# Reshaping a helical minibinder against translation initiation factor IF-3

Our target, from translation initiation factor IF-3 of a Planctomycetota bacterium, has this sequence: MTQTYRVNRQIRVPEVRLIDHEGNQIGVVTIEDARRRADDANLDLVEVSPNVDPPVCRILDFGKFKYEQRKKEKGGAAKKHASQVKELRVRPAIGDHDLEYRIQQGRGFLSEGYKVQVVCVFKGRQMAHPQLGRQVIMEVVEKLSDICKVDGSPKLMGNRMTTLLVRK

And here is our starting design, a minibinder of 77 residues: DEALRALKRLRRRAERFHDALIDAAFAAEAEKEEGDEDLKEIIEILPQMIDPAGDILDDLDEMIEILEEREARRRAQ

In silico complex, binder last:
Amino acid sequence: MTQTYRVNRQIRVPEVRLIDHEGNQIGVVTIEDARRRADDANLDLVEVSPNVDPPVCRILDFGKFKYEQRKKEKGGAAKKHASQVKELRVRPAIGDHDLEYRIQQGRGFLSEGYKVQVVCVFKGRQMAHPQLGRQVIMEVVEKLSDICKVDGSPKLMGNRMTTLLVRK
Amino acid sequence: DEALRALKRLRRRAERFHDALIDAAFAAEAEKEEGDEDLKEIIEILPQMIDPAGDILDDLDEMIEILEEREARRRAQ
């Protein structure tokens, strides 16, 4: 989720917990007092923690803050999720339409920095045809190869054939 | 065989339902804008329906195969 910050007059609550431009915790103040302090410092009042009561606001240069947040989000988002694995389940008899959707899901997870474990689950008589699952997994790998690399070949263990995808 | 025909009809209906779920998922993704929490919730629910709908198709395929083999054995006698 892209973080959207309320700034200055966009902040409409009556009271906020204020941190000034030097990092001092001023405490709970009225919104009018918080705006006045930001104006006095020739800076912006930014609502950094909207989901607490009262919301937490900081006095800072919003342009510089946005620039630093974009840098953190680009590197930080990918790194934040790098140890996390999303499962992408497919069936050996998966149809083209379903597979297209699964590939789109996998692309989304990889773009957000997750590792993706592609899992082909076999049922009943499908166990006699492991090549079908391998073919499905290899198509997923091929379609996502522009943004990921495979960490190992597909391995059948029990009724599941798996491979791990990691972002390039 | 009456059972075989019924399962084949059910299979076609189940496939149309499964395809419709996938269509809904694509449509929700295409409509979703940043910060749309309602569509985000829908997009999280739909895969939970698509998986078991696909499993139903696999189960129906197995049942149809069983009955086709049964019919072949009965004709060979």

Nothing here has been made or tested at the bench; every structure and every effect on binding is a prediction.

Let's walk across the site. The binder's first helix lies against a helical stretch of the target, setting I22, A25 and F26 against a patch formed by H97, D98, E100, Y101 and Q104. The second helix presents a row of acidic side chains to the target's R102, R89, R91, K123 and R125. Each trial makes substitutions in the best design so far, which we call the parent.

## Trial 1: H18Q+P52A

We begin with binder H18, which rests against target D98 and hydrogen-bonds to it. P52, in the second helix, has no lasting contact with the target.

In the prediction, it seems that H18Q+P52A binds about as strongly as the parent, so we keep the starting design. Q18 retains the hydrogen bond without the packing, and binder D19 settles against target H97. Glutamine can apparently stand in for the ring here.

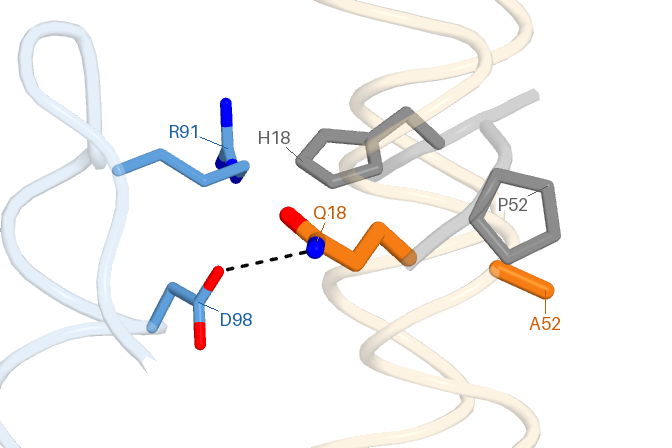
H18Q+P52A with target R91 and D98, showing old side chains in gray, new ones in orange and target residues in blue. Only one of the repeated predictions is pictured each time, with dashes for its possible hydrogen bonds; only those that persist from model to model count as bonds in the text.

## Trial 2: D23L+F26M+E34S

Binder D23 hydrogen-bonds to target H97, while F26 spreads across target H97, E100, Y101 and Q104. E34 sits in the binder's loop with no regular partner.

Next to the parent, this variant is predicted to bind worse, and we leave it behind. L23 only grazes H97, M26 covers just E100 and Y101, and S34 stays unengaged. Binder E62 gains a hydrogen bond to the backbone of target R125, but the lost bond at position 23 and the thinner packing at 26 plausibly outweigh it.

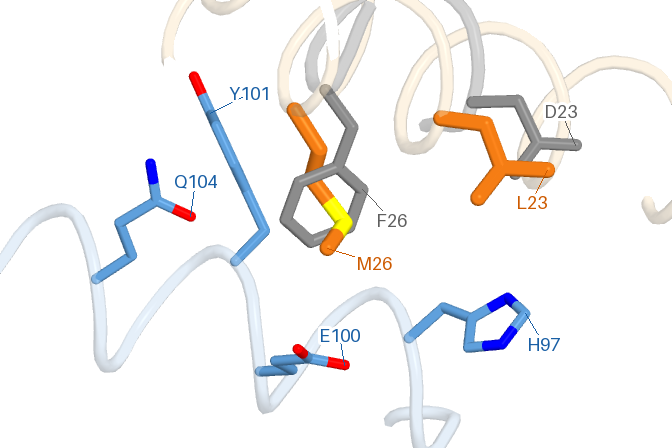
F26M+D23L beside target H97, E100, Y101 and Q104.

## Trial 3: I22Q+F26L+E29M

All three positions lie in the binder's first helix. I22 leans on target H97 and D98, F26 covers the patch around Y101, and E29 brushes Y101 and Q104.

This variant is modelled as a far weaker binder than the parent, which stays. It has no reliable placement on the target, so we cannot read new contacts. Making position 22 polar while removing the aromatic ring may break up the nonpolar face of this helix.

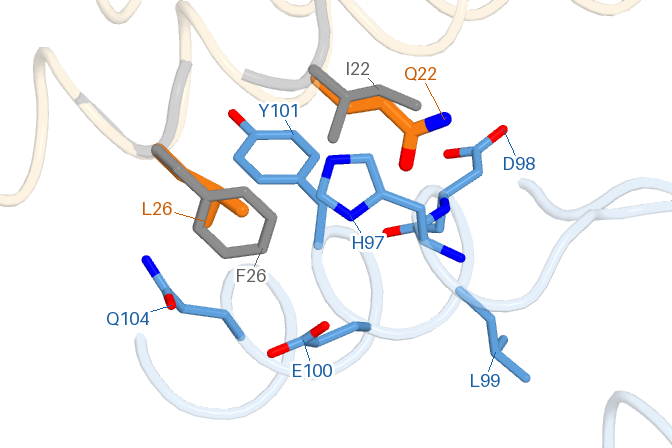
F26L+I22Q laid onto the parent's pose, with target H97, D98, Y101 and Q104 among the residues drawn.

## Trial 4: A25S+E34I+D58V

Binder A25 sits against target Y101, and E34 is our uninvolved loop residue. In the second helix, D58 forms a salt bridge with target R91 and a hydrogen bond with Q126.

For this binder, A25S+E34I+D58V is expected to hinder binding severely, and we drop it. The modelled complex is uncertain. Valine cannot pair with arginine, and serine makes a nonpolar contact polar; either could contribute.

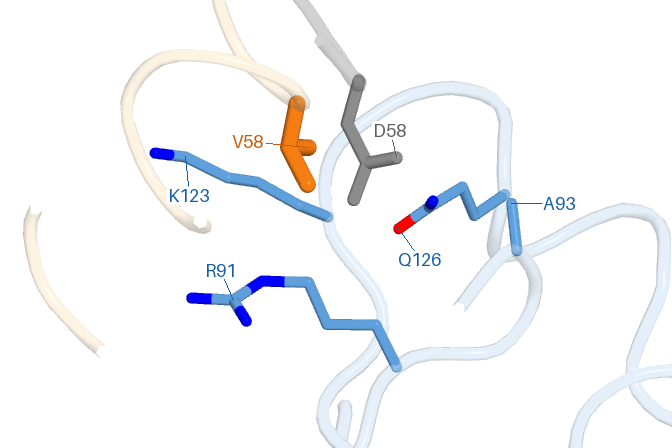
D58V with target R91, A93, K123 and Q126.

## Trial 5: E34S+G54W+I66E

Here a change at the free loop position joins two in the second helix. Binder G54 lightly touches target R91, and I66 does the same with R125.

It seems from the computation that this variant binds much less strongly than the parent, so the parent stands. No trustworthy arrangement emerges. One reasonable suspicion is crowding, since tryptophan puts the largest side chain where glycine has none, though we cannot separate it from its companions.

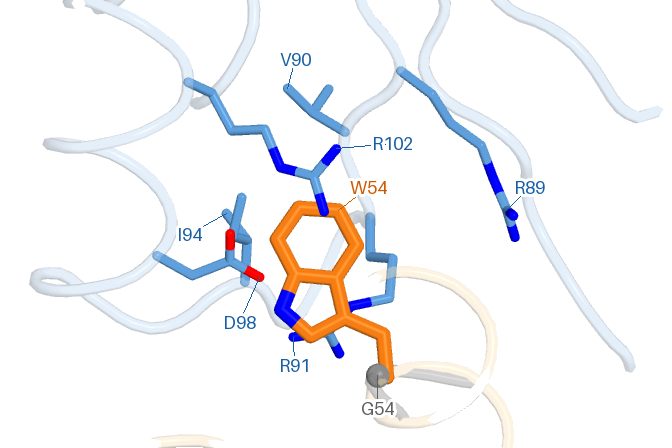
G54W laid onto the parent's pose, near target R89, R91, D98 and R102.

## Trial 6: D23R+D51L

Now we take one aspartate from each binder helix. D23 hydrogen-bonds to target H97, and D51 makes a salt bridge with target R102.

Next to the parent, D23R+D51L is predicted to bind far worse, and it goes no further. Its position on the target is unresolved. Removing two negative charges and adding a positive one probably suits this arginine-rich surface poorly.

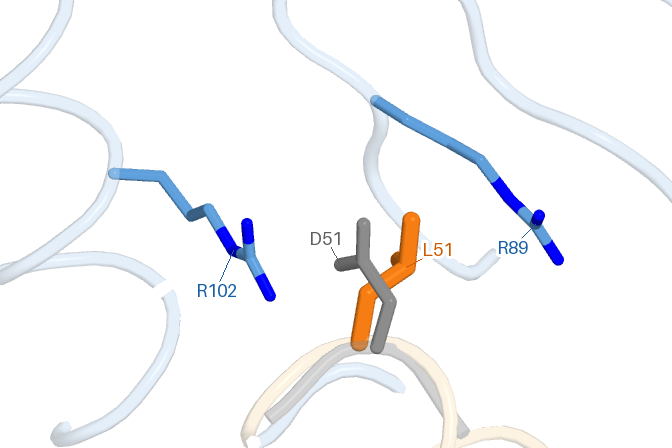
D51L with target R89 and R102.

## Trial 7: G54Y+D55Y

These two are neighbors in the binder's second helix. G54 just reaches target R91, and D55 pairs with target R89.

The G54Y+D55Y variant is computed to be a much weaker binder than the parent, which we keep. Without a dependable complex, we can only infer the reason: two bulky rings may hold the helix away from the target, and neither supplies the charge of D55.

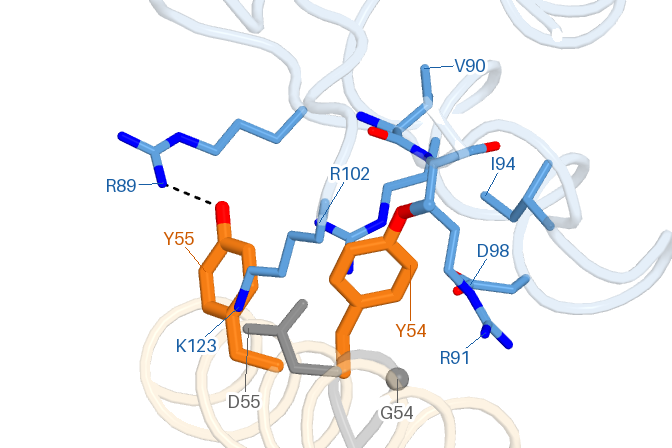
G54Y+D55Y with target residues including R89, R91, R102 and K123.

## Trial 8: P47S+P52A

Both of these prolines belong to the binder's second helix. P47 skims target Y101 and Q105, while P52 has no persistent contact.

For this binder, P47S+P52A is predicted to help binding greatly, and it becomes our parent. S47 hydrogen-bonds to target R102 through both backbone and side chain, binder E29 gains a hydrogen bond to target Y101, and A52 remains unengaged.

Proline lacks the backbone NH that a helix normally uses, so replacing both may let the helix settle. The new bonds suggest a role for S47, and P52A brought no gain alongside H18Q, but neither substitution is tried alone.

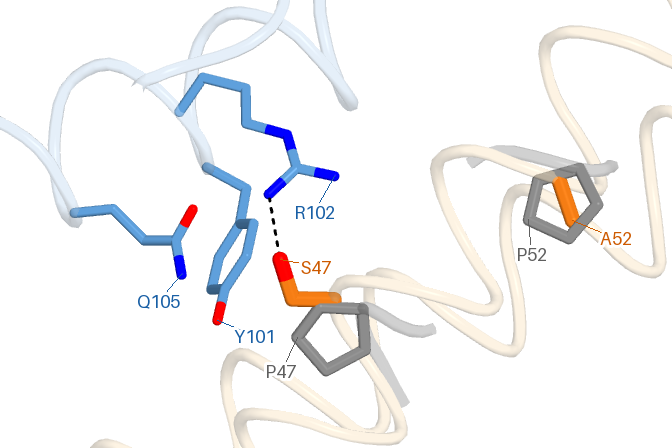
P47S+P52A with target Y101, R102 and Q105.

## Trial 9: G54A+D55E

In our new parent, binder G54 makes a backbone hydrogen bond with target R91, and D55 still pairs with R89. Each substitution adds just one carbon.

It seems that G54A+D55E binds far less strongly than the parent in the model, so we set it aside. A54 presses on R91 without the hydrogen bond. E55 loses R89 and merely brushes target K123, and binder E62 stops packing against target R125. The charge is unchanged, which suggests that this stretch depends on precise spacing.

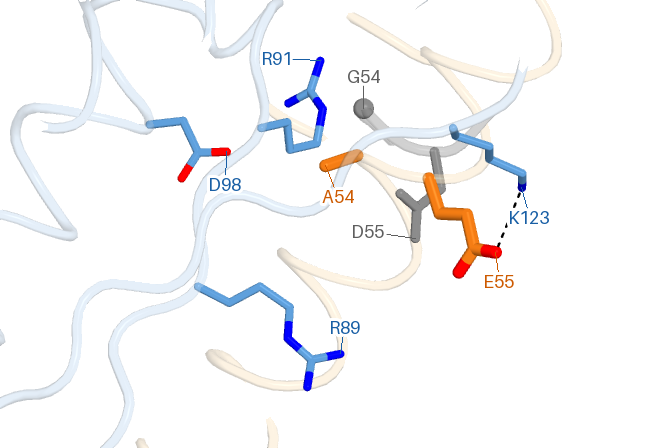
D55E+G54A with target R89, R91, D98 and K123.

## Trial 10: F26A+I43T+D55E

Binder F26 covers target H97, E100, Y101 and Q104. From the second helix, I43 grazes Y101 and D55 makes its salt bridge with R89.

Next to the parent, this variant is expected to bind much worse, and the parent stays. A26 hardly reaches Y101, T43 has no stable contact, and binder E29 loses its hydrogen bond to Y101. E55 again gives up R89, only skimming target R91 and K123. Both helices lose contacts, so the cost may be shared.

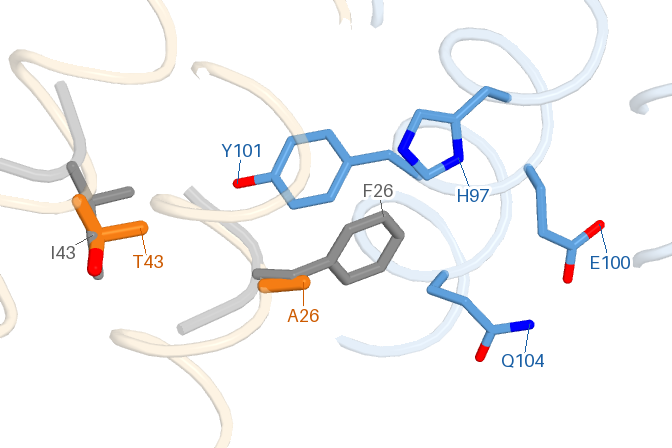
F26A+I43T beside target H97, E100, Y101 and Q104.

## Trial 11: K8R+E15Q

We move toward the start of the binder's first helix, where neither K8 nor E15 keeps any contact with the target.

The K8R+E15Q variant is essentially no different from the parent in predicted binding, and we do not adopt it. R8 and Q15 also stay out of the interface, which probably explains the tolerance.

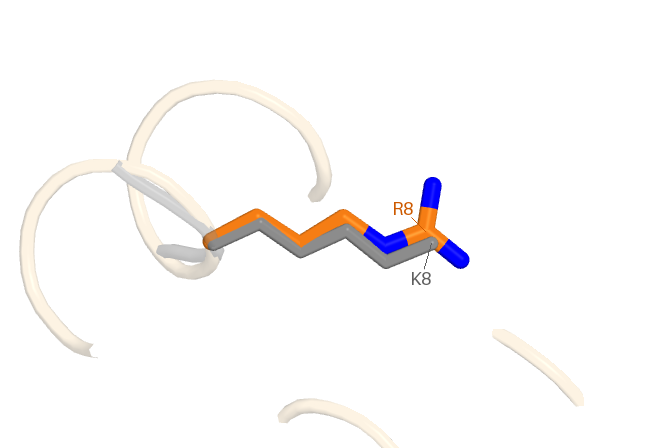
K8R, with the old binder laid onto the new pose and no target residue near enough to draw.

## Trial 12: A25R+D58V+E69G

Binder A25 lies against target Y101. D58 packs and pairs with target R91 and hydrogen-bonds to Q126, while E69, far along the second helix, pairs with target R125.

For this binder, the combination is computed to hinder binding heavily, and we discard it. The model cannot place it with any certainty. Arginine may be too large for position 25, and two acids that formed salt bridges are gone. Both variants containing D58V fare badly, but both also alter A25, so we cannot assign the loss.

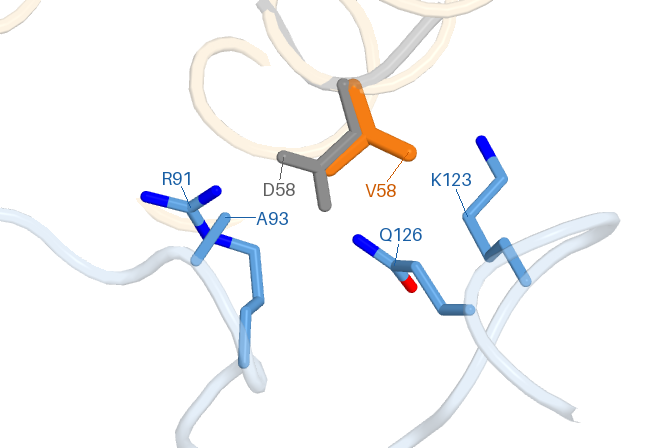
D58V laid onto the parent's pose, with target R91, A93, K123 and Q126.

## Trial 13: E15Q+H18Q+I66Q

Three binder positions become glutamine. E15 has no regular partner, H18 packs and hydrogen-bonds with target D98, and I66 lightly touches target R125.

It seems, by prediction, that this variant binds more strongly than the parent, and we carry all three substitutions forward. Q15 remains free, Q18 keeps the hydrogen bond to D98, and Q66 still only grazes R125. Nearby, binder E62 gains a salt bridge with R125.

The glutamines' own contacts do not explain the gain. Perhaps a polar neighbor one turn away helps E62 engage. E15Q and H18Q each appeared in a neutral variant, which fits that idea without isolating I66Q.

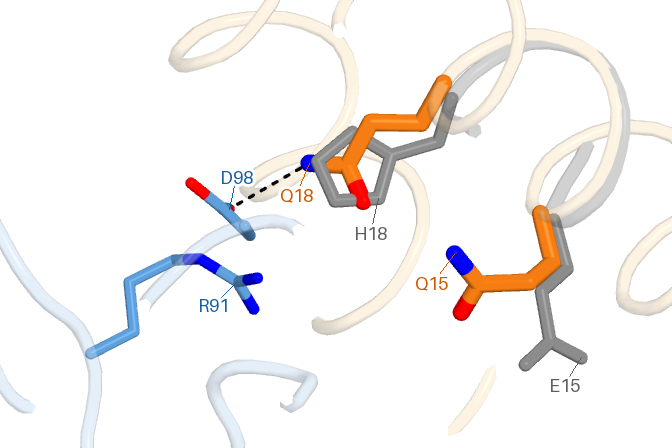
H18Q+E15Q with target R91 and D98.

## Trial 14: F26Y+E29D+D58S

Binder F26 spans its patch around target Y101, and E29 hydrogen-bonds to that tyrosine. D58 lies against target R91 in a salt bridge.

Next to the parent, this variant is modelled as binding far worse, so we keep the parent. Y26 hydrogen-bonds to the backbone of Y101 but now packs against that residue alone. The shorter D29 scarcely reaches Y101, S58 only brushes target R91 and Q126, and binder D55 loses a backbone hydrogen bond with target K123. One new bond apparently cannot repay all these losses.

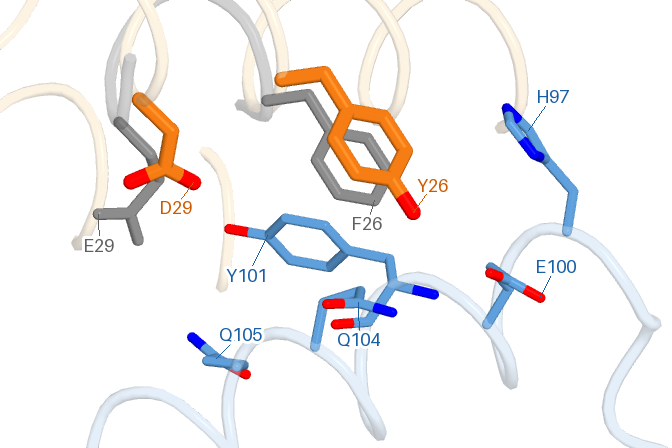
F26Y+E29D with target H97, E100, Y101, Q104 and Q105.

## Trial 15: A25V+F26L+A72R

Binder A25 and F26 both rest on target Y101, with F26 also reaching H97, E100 and Q104. A72, late in the second helix, makes no sustained contact.

This variant is predicted to be a weaker binder than the parent, which stays. V25 and L26 both pack against Y101, and R72 finds no partner. Leucine misses the ring's other three contacts, a plausible cause, although the other substitutions may contribute.

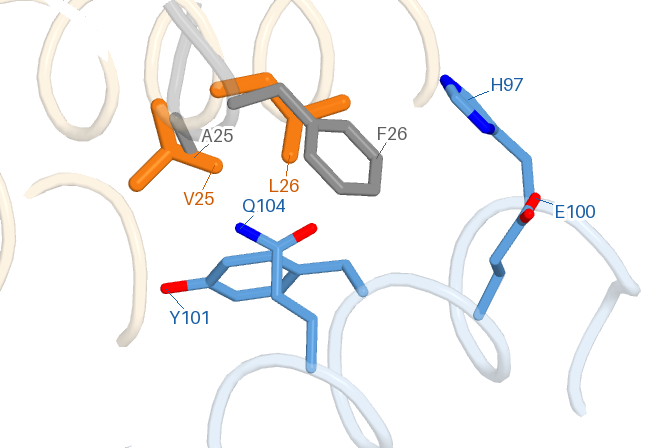
F26L+A25V beside target H97, E100, Y101 and Q104.

## What this target wants from a binder

Our best design carries E15Q+H18Q+P47S+P52A+I66Q. It is predicted to bind far better than the start, with a confidently modelled interface.

Here is its sequence: DEALRALKRLRRRAQRFQDALIDAAFAAEAEKEEGDEDLKEIIEILSQMIDAAGDILDDLDEMIEQLEEREARRRAQ

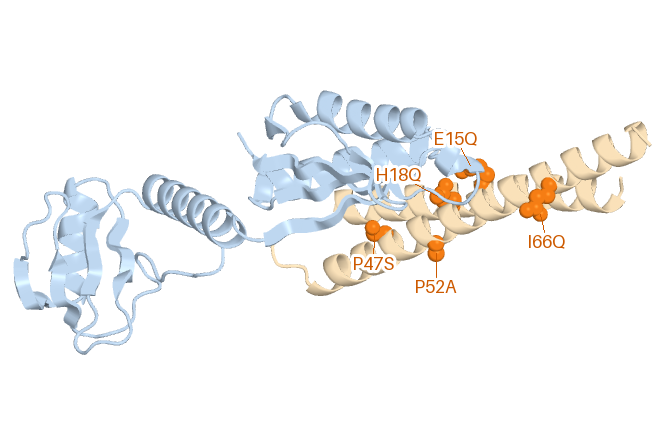
The whole final complex, with the target pale blue, the binder pale orange and side chains that differ from the start as orange spheres.

Because substitutions always come in groups here, what we say about single positions is inference. On the binder's first helix, the predictions favor a nonpolar face against target H97 and Y101: isoleucine at 22, a small alanine at 25 and phenylalanine at 26, supported by I50 from the other helix. Around it, they favor hydrogen-bonding side chains at 18, 23 and 29, facing target D98, H97 and Y101.

On the second helix, they favor serine at 47, bonding to target R102, together with alanine at 52 and glycine at 54. They also favor an intact acidic row: binder D51 for target R102, D55 for R89, D58 for R91, D59 for K123, and E62, E65 and E69 for R125.

And what should we avoid? The predictions argue against keeping the pair of prolines, replacing F26, putting a side chain at 54, or removing the acids that meet the target. Even the longer glutamate at 55 loses its modelled partner, so aim to match this surface in reach as well as in charge.